The target is an HDIG domain protein from Shuttleworthia, possibly a single domain of it, and the binder is a nanobody. Every structure and binding verdict here comes from computation, not experiment.

Target: MIQLSEQVNPDYIILVEDILSDADFQSLEQYRQHISSNRLQHSINVSYLSWWLARKMNADERMAARAGLLHDFCMYDFYDPANACNESQLLHHPKVAAETSRSHFEISQIEYEAILTHMYPFGPRPLSKVGWIVSHADKMSAFSEMTHVRLGLNRRGRLIPLCGNCA

Starting design: QVQLVESGGGLVQPGGSLRLSCAASGITLDGAIMGWYRQAPGKQRELVARSFVYRPPKYADSVKGRFTISRDNDKSTVYLQMNSLKPEDTAVYYCNILLLPAEFPDLILSWGQGTQVTVSS

Computed backbone of the complex, before any changes:
Amino acid sequence: MIQLSEQVNPDYIILVEDILSDADFQSLEQYRQHISSNRLQHSINVSYLSWWLARKMNADERMAARAGLLHDFCMYDFYDPANACNESQLLHHPKVAAETSRSHFEISQIEYEAILTHMYPFGPRPLSKVGWIVSHADKMSAFSEMTHVRLGLNRRGRLIPLCGNCA
Amino acid sequence: QVQLVESGGGLVQPGGSLRLSCAASGITLDGAIMGWYRQAPGKQRELVARSFVYRPPKYADSVKGRFTISRDNDKSTVYLQMNSLKPEDTAVYYCNILLLPAEFPDLILSWGQGTQVTVSS
């Protein structure tokens, strides 16, 4: 049984509860993202890492958490050939995610741009601290999900790797 | 392992009331984001009511004033009181729990099996 004392920081949750409760956003669970994750799980991981990085870098915590959560808000399977277009999904999905996020939620220009640039260097360069944070958090989360290296926060709120054998 | 069991659905006449229950096992509800959702045939699943951790409950506009979400953490149960039911409330109702452990990549999102609510004369 998971104990509440082992949950993410309440200061993070309050920033994103509205997005997490949205039915369209929760539907991201149906899309596979990496070997050991789905798009919902990946989005939450990136959001929490972005929030944590923003705290360390004195960047906007709310924008980082929300842009990180919304960065892959695309309601389609990236790997289905029926969804192919003239450009790669590396370049396409950030545009779709940014527009889908804007249509569902009130987001700032900084959050919108952070979503657009999260695939750098395979896409446009980030324009803000928030954009750089989301881009880095996305890569950190993808690595953790593909390698089964779990991450956690210690008692002082520092990010640490956790035992891979726990998987 | 988290398991959710909904109950309380059924057939009711317009204007009637039902109370849905969602009993959780394998988890405490403290700190969980909880919600009731519904899906009518041919439509997308929609949020009906949510019980936030740090905010007051919120309701879909179509049910506001008629439905009330509540939780009893000691019994690990979430409730949806549905009053003044209308034919358009006919749907399968699902509860879910979202819990974010500090360890990631990890996520607990668990759905109940659903309970049918039918409102017809």

Numbering runs sequentially along each chain, with no antibody scheme. The nanobody's CDR2 sits against a target helix around Ile14 and Glu17, while its long CDR3 reaches across Val8, Leu40 and Ile44 to a strand bearing Arg150. Each trial mutates the best design so far, the incumbent.

## Trial 1: N96V

The binder's Asn96, in CDR3, hydrogen-bonds to target Gln26. Is the N96V version a better binder than the incumbent?

Prediction: No, it is far poorer. The model finds no reliable pose. Valine's side chain cannot hydrogen-bond, which may explain the loss.

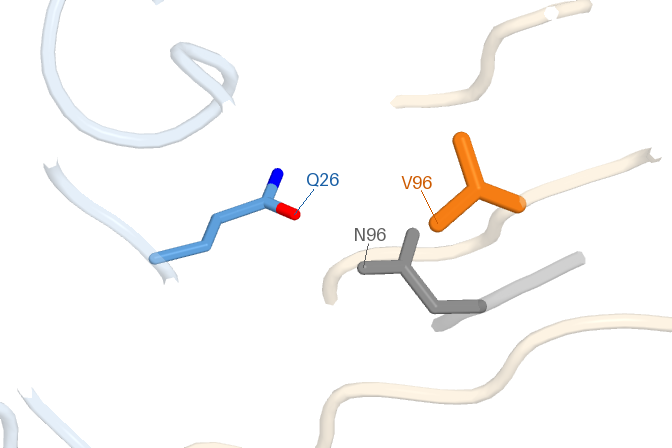
N96V beside Gln26, with the old side chain gray, the new one orange and target residues blue. In every panel, a dashed line is a polar contact in that particular model; a bond that most other predictions lack is treated as absent in the text.

## Trial 2: L98V/A102G/L107V

In CDR3, Leu98 rests on target Leu20, Ala102 touches Gln7 and bonds to Glu6's backbone, and Leu107 meets Leu40, Gln41 and Ile44. If the incumbent acquires L98V/A102G/L107V, which way does binding move?

Prediction: Upward, and this becomes the incumbent. Val98 meets Gln26, Gly102 only grazes the target, and Val107 keeps leucine's partners while adding a backbone hydrogen bond to Gln41. Smaller side chains may let the loop settle better, though no single mutation can take the credit.

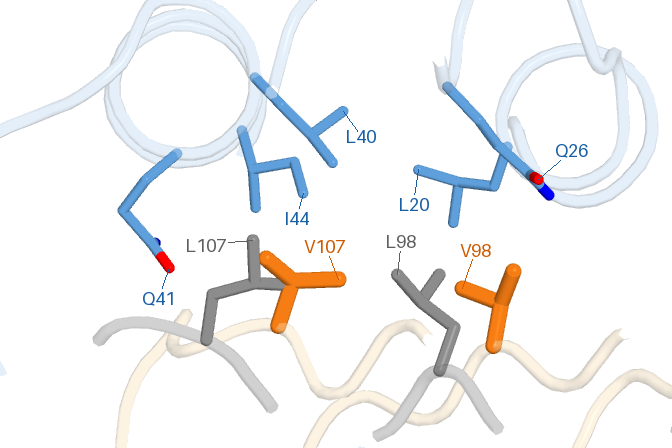
L107V and L98V among target Leu20, Gln26, Leu40, Gln41 and Ile44.

## Trial 3: V98P

The binder's Val98 lies against target Gln26. Would you expect V98P to loosen the hold?

Prediction: Yes, severely, leaving no dependable pose. Proline restricts the backbone and removes its amide hydrogen, which could distort CDR3.

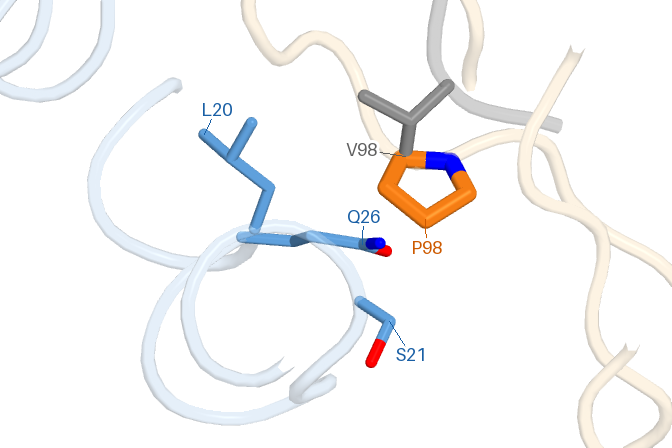
V98P laid onto the earlier pose, near target Leu20, Ser21 and Gln26.

## Trial 4: E103D

Glu103 in CDR3 now only brushes target Leu151, Gly152 and Leu153. Does E103D make a better binder?

Prediction: Yes, and it is carried forward. Asp103 hydrogen-bonds to target Tyr48, and the binder's Phe104 gains contact with Tyr48 and Gly152. The shorter side chain seems to place the same charge more usefully.

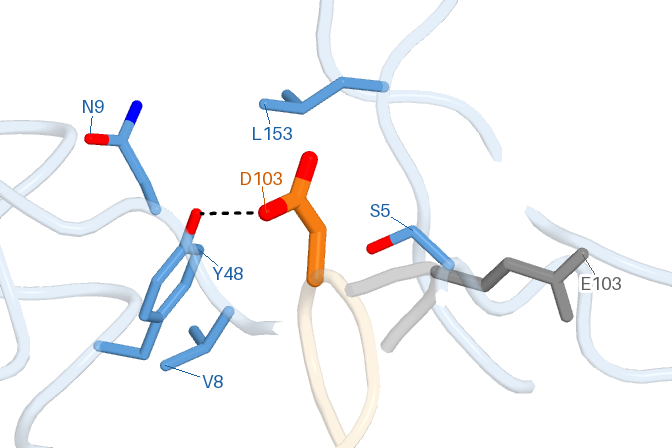
E103D with target Val8, Tyr48 and Leu153.

## Trial 5: D30P/D103F/V107F

CDR1's Asp30 grazes target Gln7, Asp103 bonds to Tyr48, and Val107 contacts Leu40, Gln41 and Ile44. Where would D30P/D103F/V107F take binding?

Prediction: Sharply downward. Pro30 has no stable partner, Phe103 bonds to Tyr48 through its backbone, and Phe107 keeps valine's neighbors but lacks the Gln41 hydrogen bond. The rings may crowd the loop, though the proline could also contribute.

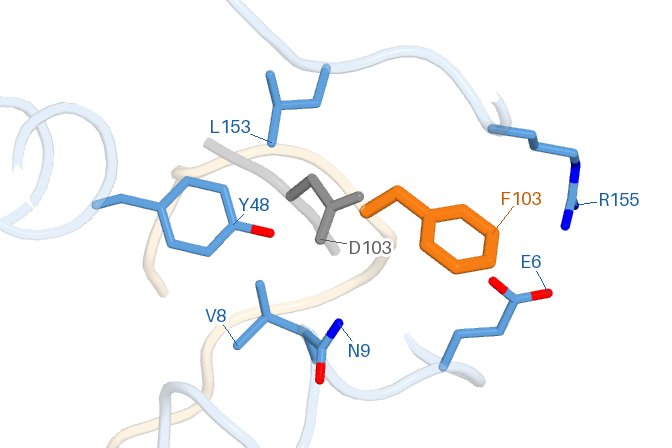
D103F near target Glu6, Tyr48 and Leu153.

## Trial 6: D103N/D106P/L109N

Along CDR3, Asp103 bonds to target Tyr48, Asp106 forms a salt bridge with Arg150, and Leu109 leans on Gln26 and Glu29. Does D103N/D106P/L109N loosen the grip?

Prediction: Yes, greatly. Asn103 only skims Tyr48, and Pro106 touches Arg150 without a charge to pair with it. Asn109 gains a hydrogen bond to Glu29, apparently too little to offset the missing acids.

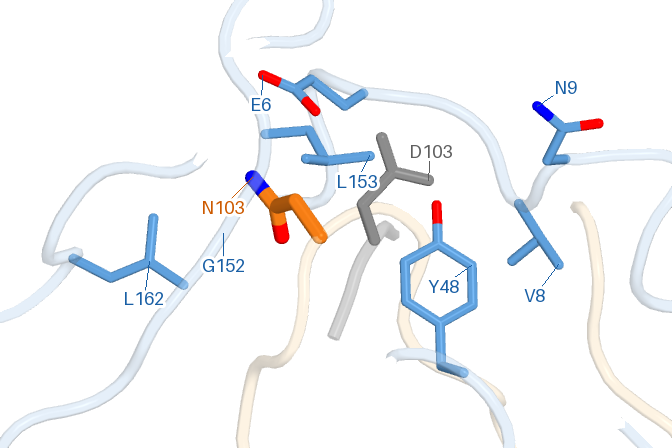
D103N near target Glu6, Tyr48 and Leu153.

## Trial 7: V98K/L100I/D106I

Val98 touches target Leu20 and Gln26, and Asp106 pairs with Arg150. Leu100 nestles among Val8, Ile13, Leu20 and Ile44, bonding backbone to backbone with Val8. Is V98K/L100I/D106I an improvement?

Prediction: No, it binds far more poorly, and the pose shifts. Lys98 finds a salt bridge with Glu29, but Ile100 has no lasting contact, and Ile106 trades Arg150 for Asn45 and Ser144. Losing both a hydrophobic anchor and a charge pair probably outweighs the gain.

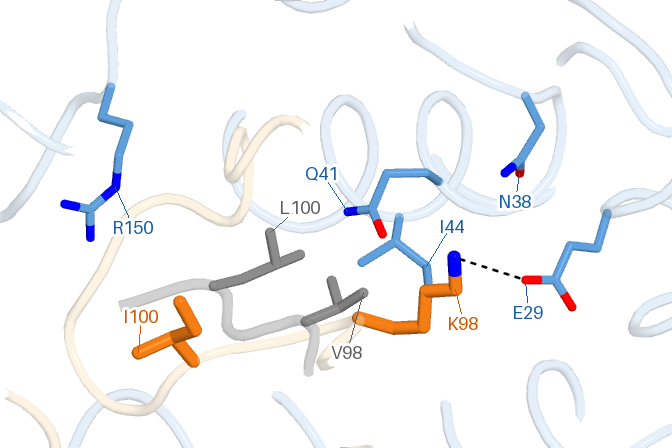
L100I and V98K, with the old binder laid onto the new pose, near target Glu29, Gln41 and Ile44.

## Trial 8: F52T/L109F

Phe52 in CDR2 covers target Glu17 and Asp18, while Leu109 meets Gln26 and Glu29. With F52T/L109F, which way does binding go?

Prediction: Steeply down. Thr52 hydrogen-bonds to Glu17 and Phe109 additionally reaches Leu40, but the binder's Val53 and Arg55 lose their backbone bonds to Glu17. The ring at 52 may help seat CDR2, although neither mutation is tested alone.

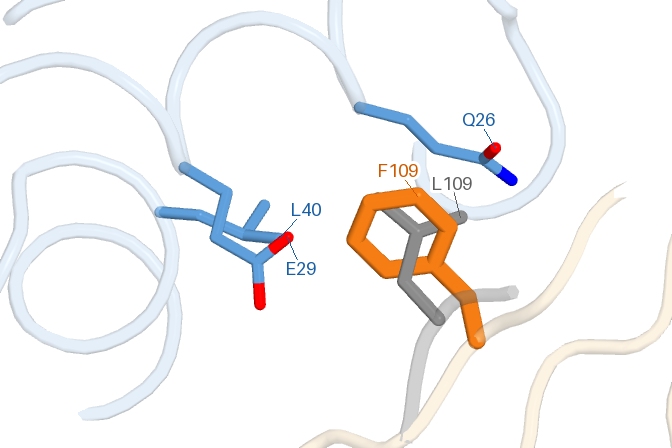
L109F against target Gln26, Glu29 and Leu40.

## Trial 9: D103W

The binder's Asp103 hydrogen-bonds to target Tyr48. Would D103W weaken the hold?

Prediction: Yes, it loosens. Trp103 reaches target Leu4 and Leu162, but both it and the binder's Phe104 lose Tyr48. A small acid seems to suit this spot better than added hydrophobic bulk.

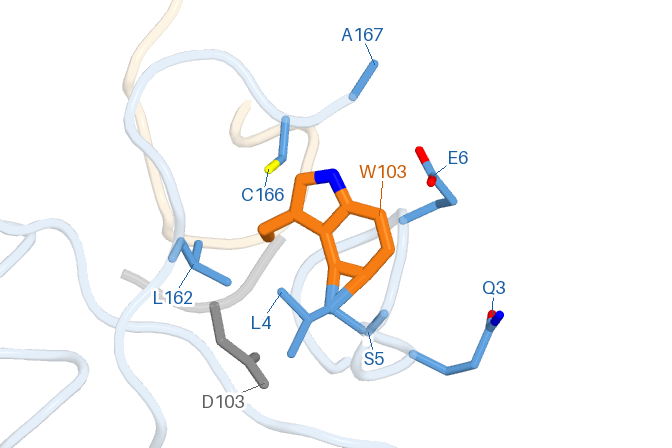
D103W, with the old binder laid onto the new pose, near target Leu4 and Leu162.

## Trial 10: G102A/V107L

Gly102 skims target residues Ser5 to Val8, and Val107 contacts Leu40, Gln41 and Ile44. Is G102A/V107L, which restores two starting residues, the better binder?

Prediction: No, it is much poorer. Ala102 still only grazes the target and Leu107 makes the same contacts as valine, so the contacts do not explain the drop.

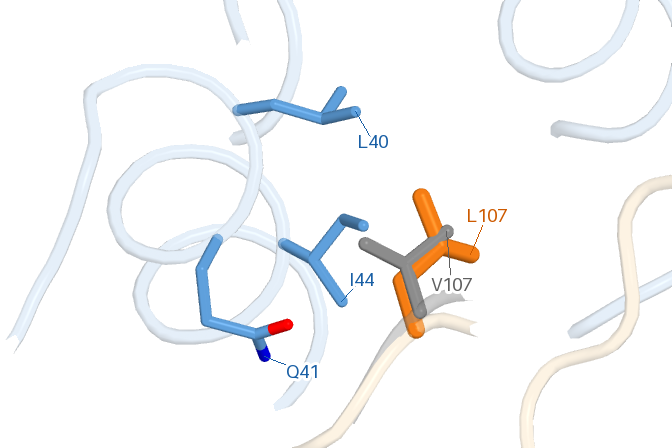
V107L beside target Leu40, Gln41 and Ile44.

## Trial 11: R50I/F52L/R55E

In CDR2, Arg50 hydrogen-bonds to target Ser21, Phe52 lies over Glu17 and Asp18, and Arg55 forms salt bridges with both acids. How would binding respond to R50I/F52L/R55E?

Prediction: It falls a long way, with no convincing pose. Glu55 would face the target's acids with a like charge, a plausible cause alongside the lost hydrogen bond and ring.

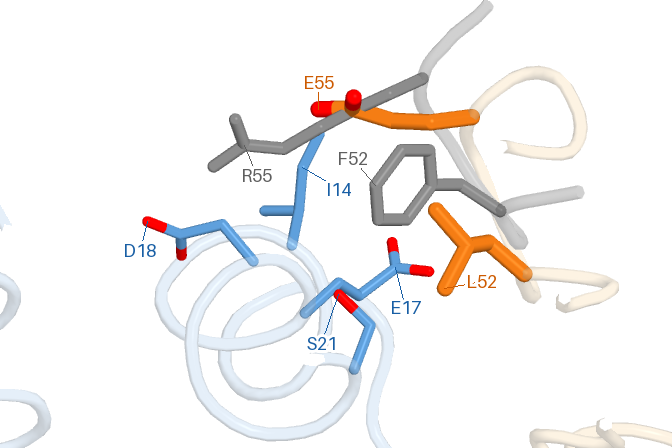
R55E and F52L near target Ile14, Glu17, Asp18 and Ser21.

## Trial 12: R55V/G102E/L109N

Arg55 pairs with target Glu17 and Asp18, Gly102 brushes the stretch around Glu6, and Leu109 rests on Gln26 and Glu29. Should R55V/G102E/L109N loosen the hold?

Prediction: Yes, by a wide margin. Glu102 gains a salt bridge with Arg155 and Asn109 bonds to Glu29, but Val55 scarcely reaches Glu17. The new polar contacts apparently cannot replace those given up.

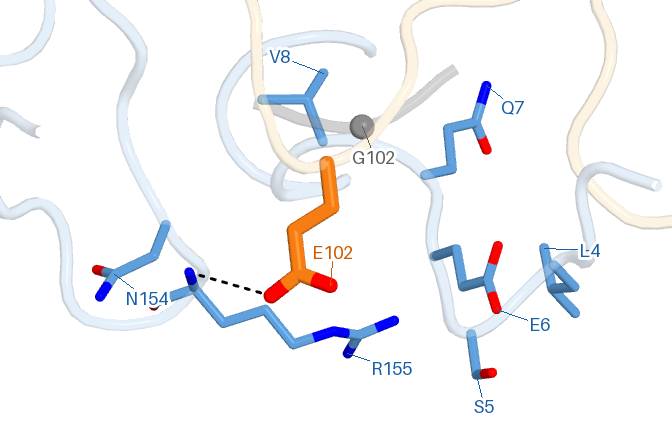
G102E near target Glu6, Gln7 and Arg155.

## Trial 13: V107T

Val107 sits against target Leu40 and Ile44, its backbone bonded to Gln41. Does the similarly sized threonine of V107T make a better binder?

Prediction: No, a far poorer one. Thr107 adds a hydrogen bond to Gln41 and keeps Ile44, but loses Leu40. Swapping a methyl for a hydroxyl probably costs too much on this hydrophobic patch.

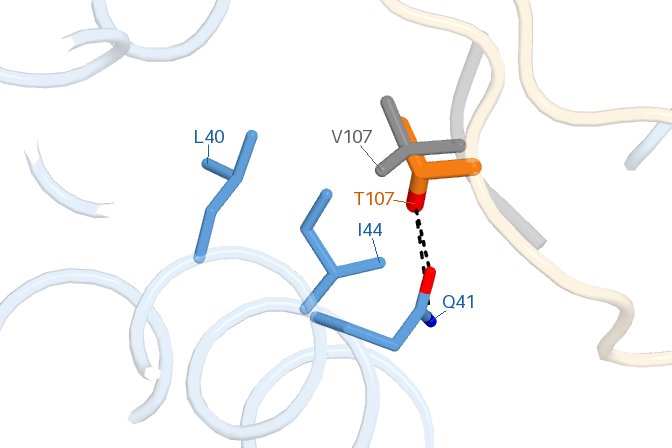
V107T beside target Leu40, Gln41 and Ile44.

## Trial 14: I33R

Ile33 in CDR1 touches target Glu17, Leu20 and Ser21. If the incumbent acquires I33R, where does binding move?

Prediction: Probably nowhere, so the incumbent stays. Arg33 forms salt bridges with Glu6 and Glu17, but gives up Leu20 and Ser21, and CDR2 loses hydrogen bonds to Ser21 and Ile14. Gains and losses seem to cancel.

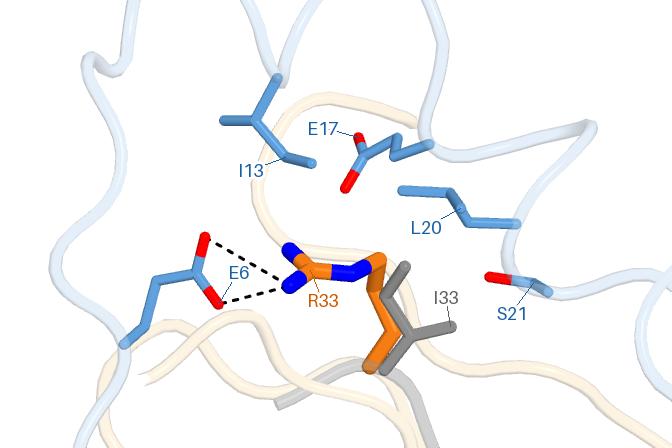
I33R among target Glu6, Ile13, Glu17, Leu20 and Ser21.

## Trial 15: Y54I/L100E/P105D

CDR2's Tyr54 lies on target Pro10, Ile13 and Ile14. Leu100 occupies the hydrophobic patch around Val8, and Pro105's backbone bonds to Gln41. Would Y54I/L100E/P105D slacken the grip?

Prediction: Yes, drastically, and no trustworthy pose emerges. Burying a charge at 100 is a likely culprit, though the other mutations may share the blame.

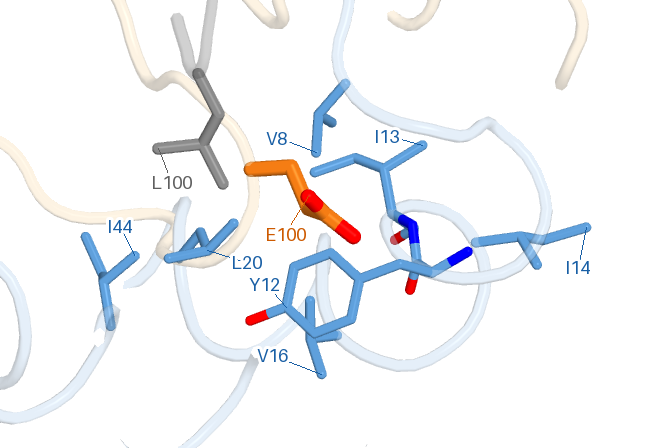
L100E laid onto the earlier pose, among target Val8, Ile13, Leu20 and Ile44.

## Trial 16: T28I/P101L

CDR1's Thr28 has no consistent target contact, and CDR3's Pro101 just brushes Ser5, Glu6 and Val8. Is the T28I/P101L version a better binder?

Prediction: Yes, and it becomes the incumbent. Ile28 still has no regular partner and Leu101 only grazes Glu6 and Val8, so the contacts leave the gain unexplained.

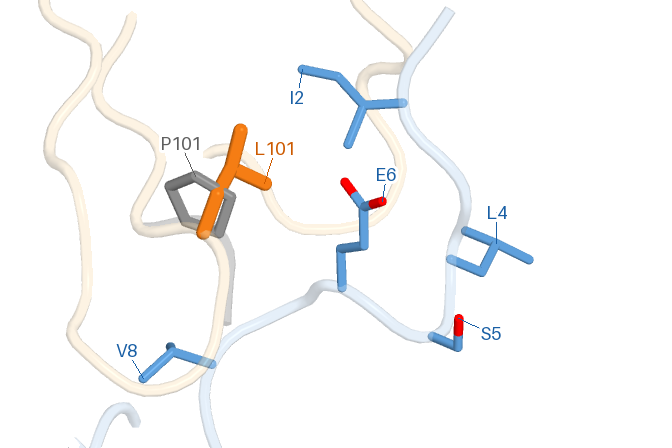
P101L near target Ser5, Glu6 and Val8.

## What this target wants

The best design carries T28I/L98V/P101L/A102G/E103D/L107V. It is predicted to bind far better than the start, with a confidently modelled interface.

Final design: QVQLVESGGGLVQPGGSLRLSCAASGIILDGAIMGWYRQAPGKQRELVARSFVYRPPKYADSVKGRFTISRDNDKSTVYLQMNSLKPEDTAVYYCNIVLLLGDFPDVILSWGQGTQVTVSS

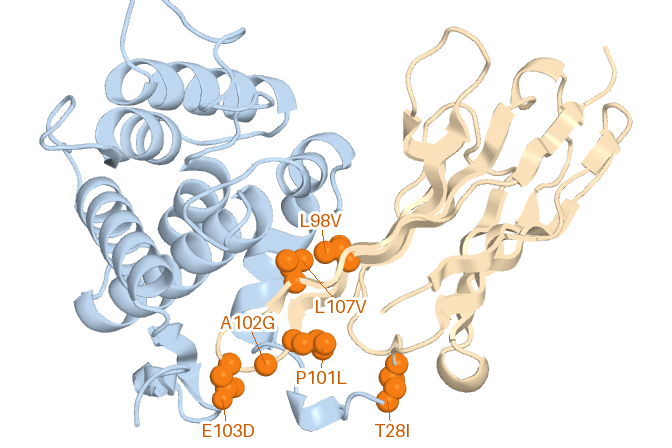
The final complex, with the target pale blue, the binder pale orange and the side chains that differ from the start as orange spheres.

The predictions favor hydrophobic anchors in CDR3: Leu100 among target Val8, Ile13, Leu20 and Ile44, and a compact, nonpolar Val107 against Leu40 and Ile44. Phe104, never mutated, lies along the target strand around Leu151.

They also favor particular polar partners: Asn96 for target Gln26, Asp106 for Arg150, and a short acid at 103, although in the final model Asp103 engages Leu153 instead of Tyr48. In CDR2, they favor Arg55 facing Glu17 and Asp18, Arg50 bonding to Ser21, and aromatic rings at 52 and 54. The evidence for Leu100, Asp106 and CDR2 comes from combined mutations, so it is less specific.

The computed results argue against valine at 96, proline at 98, tryptophan at 103 and threonine at 107, and more tentatively against an acid at 55 or 100. A new salt bridge or hydrogen bond is no guarantee of better predicted binding when it costs an existing contact.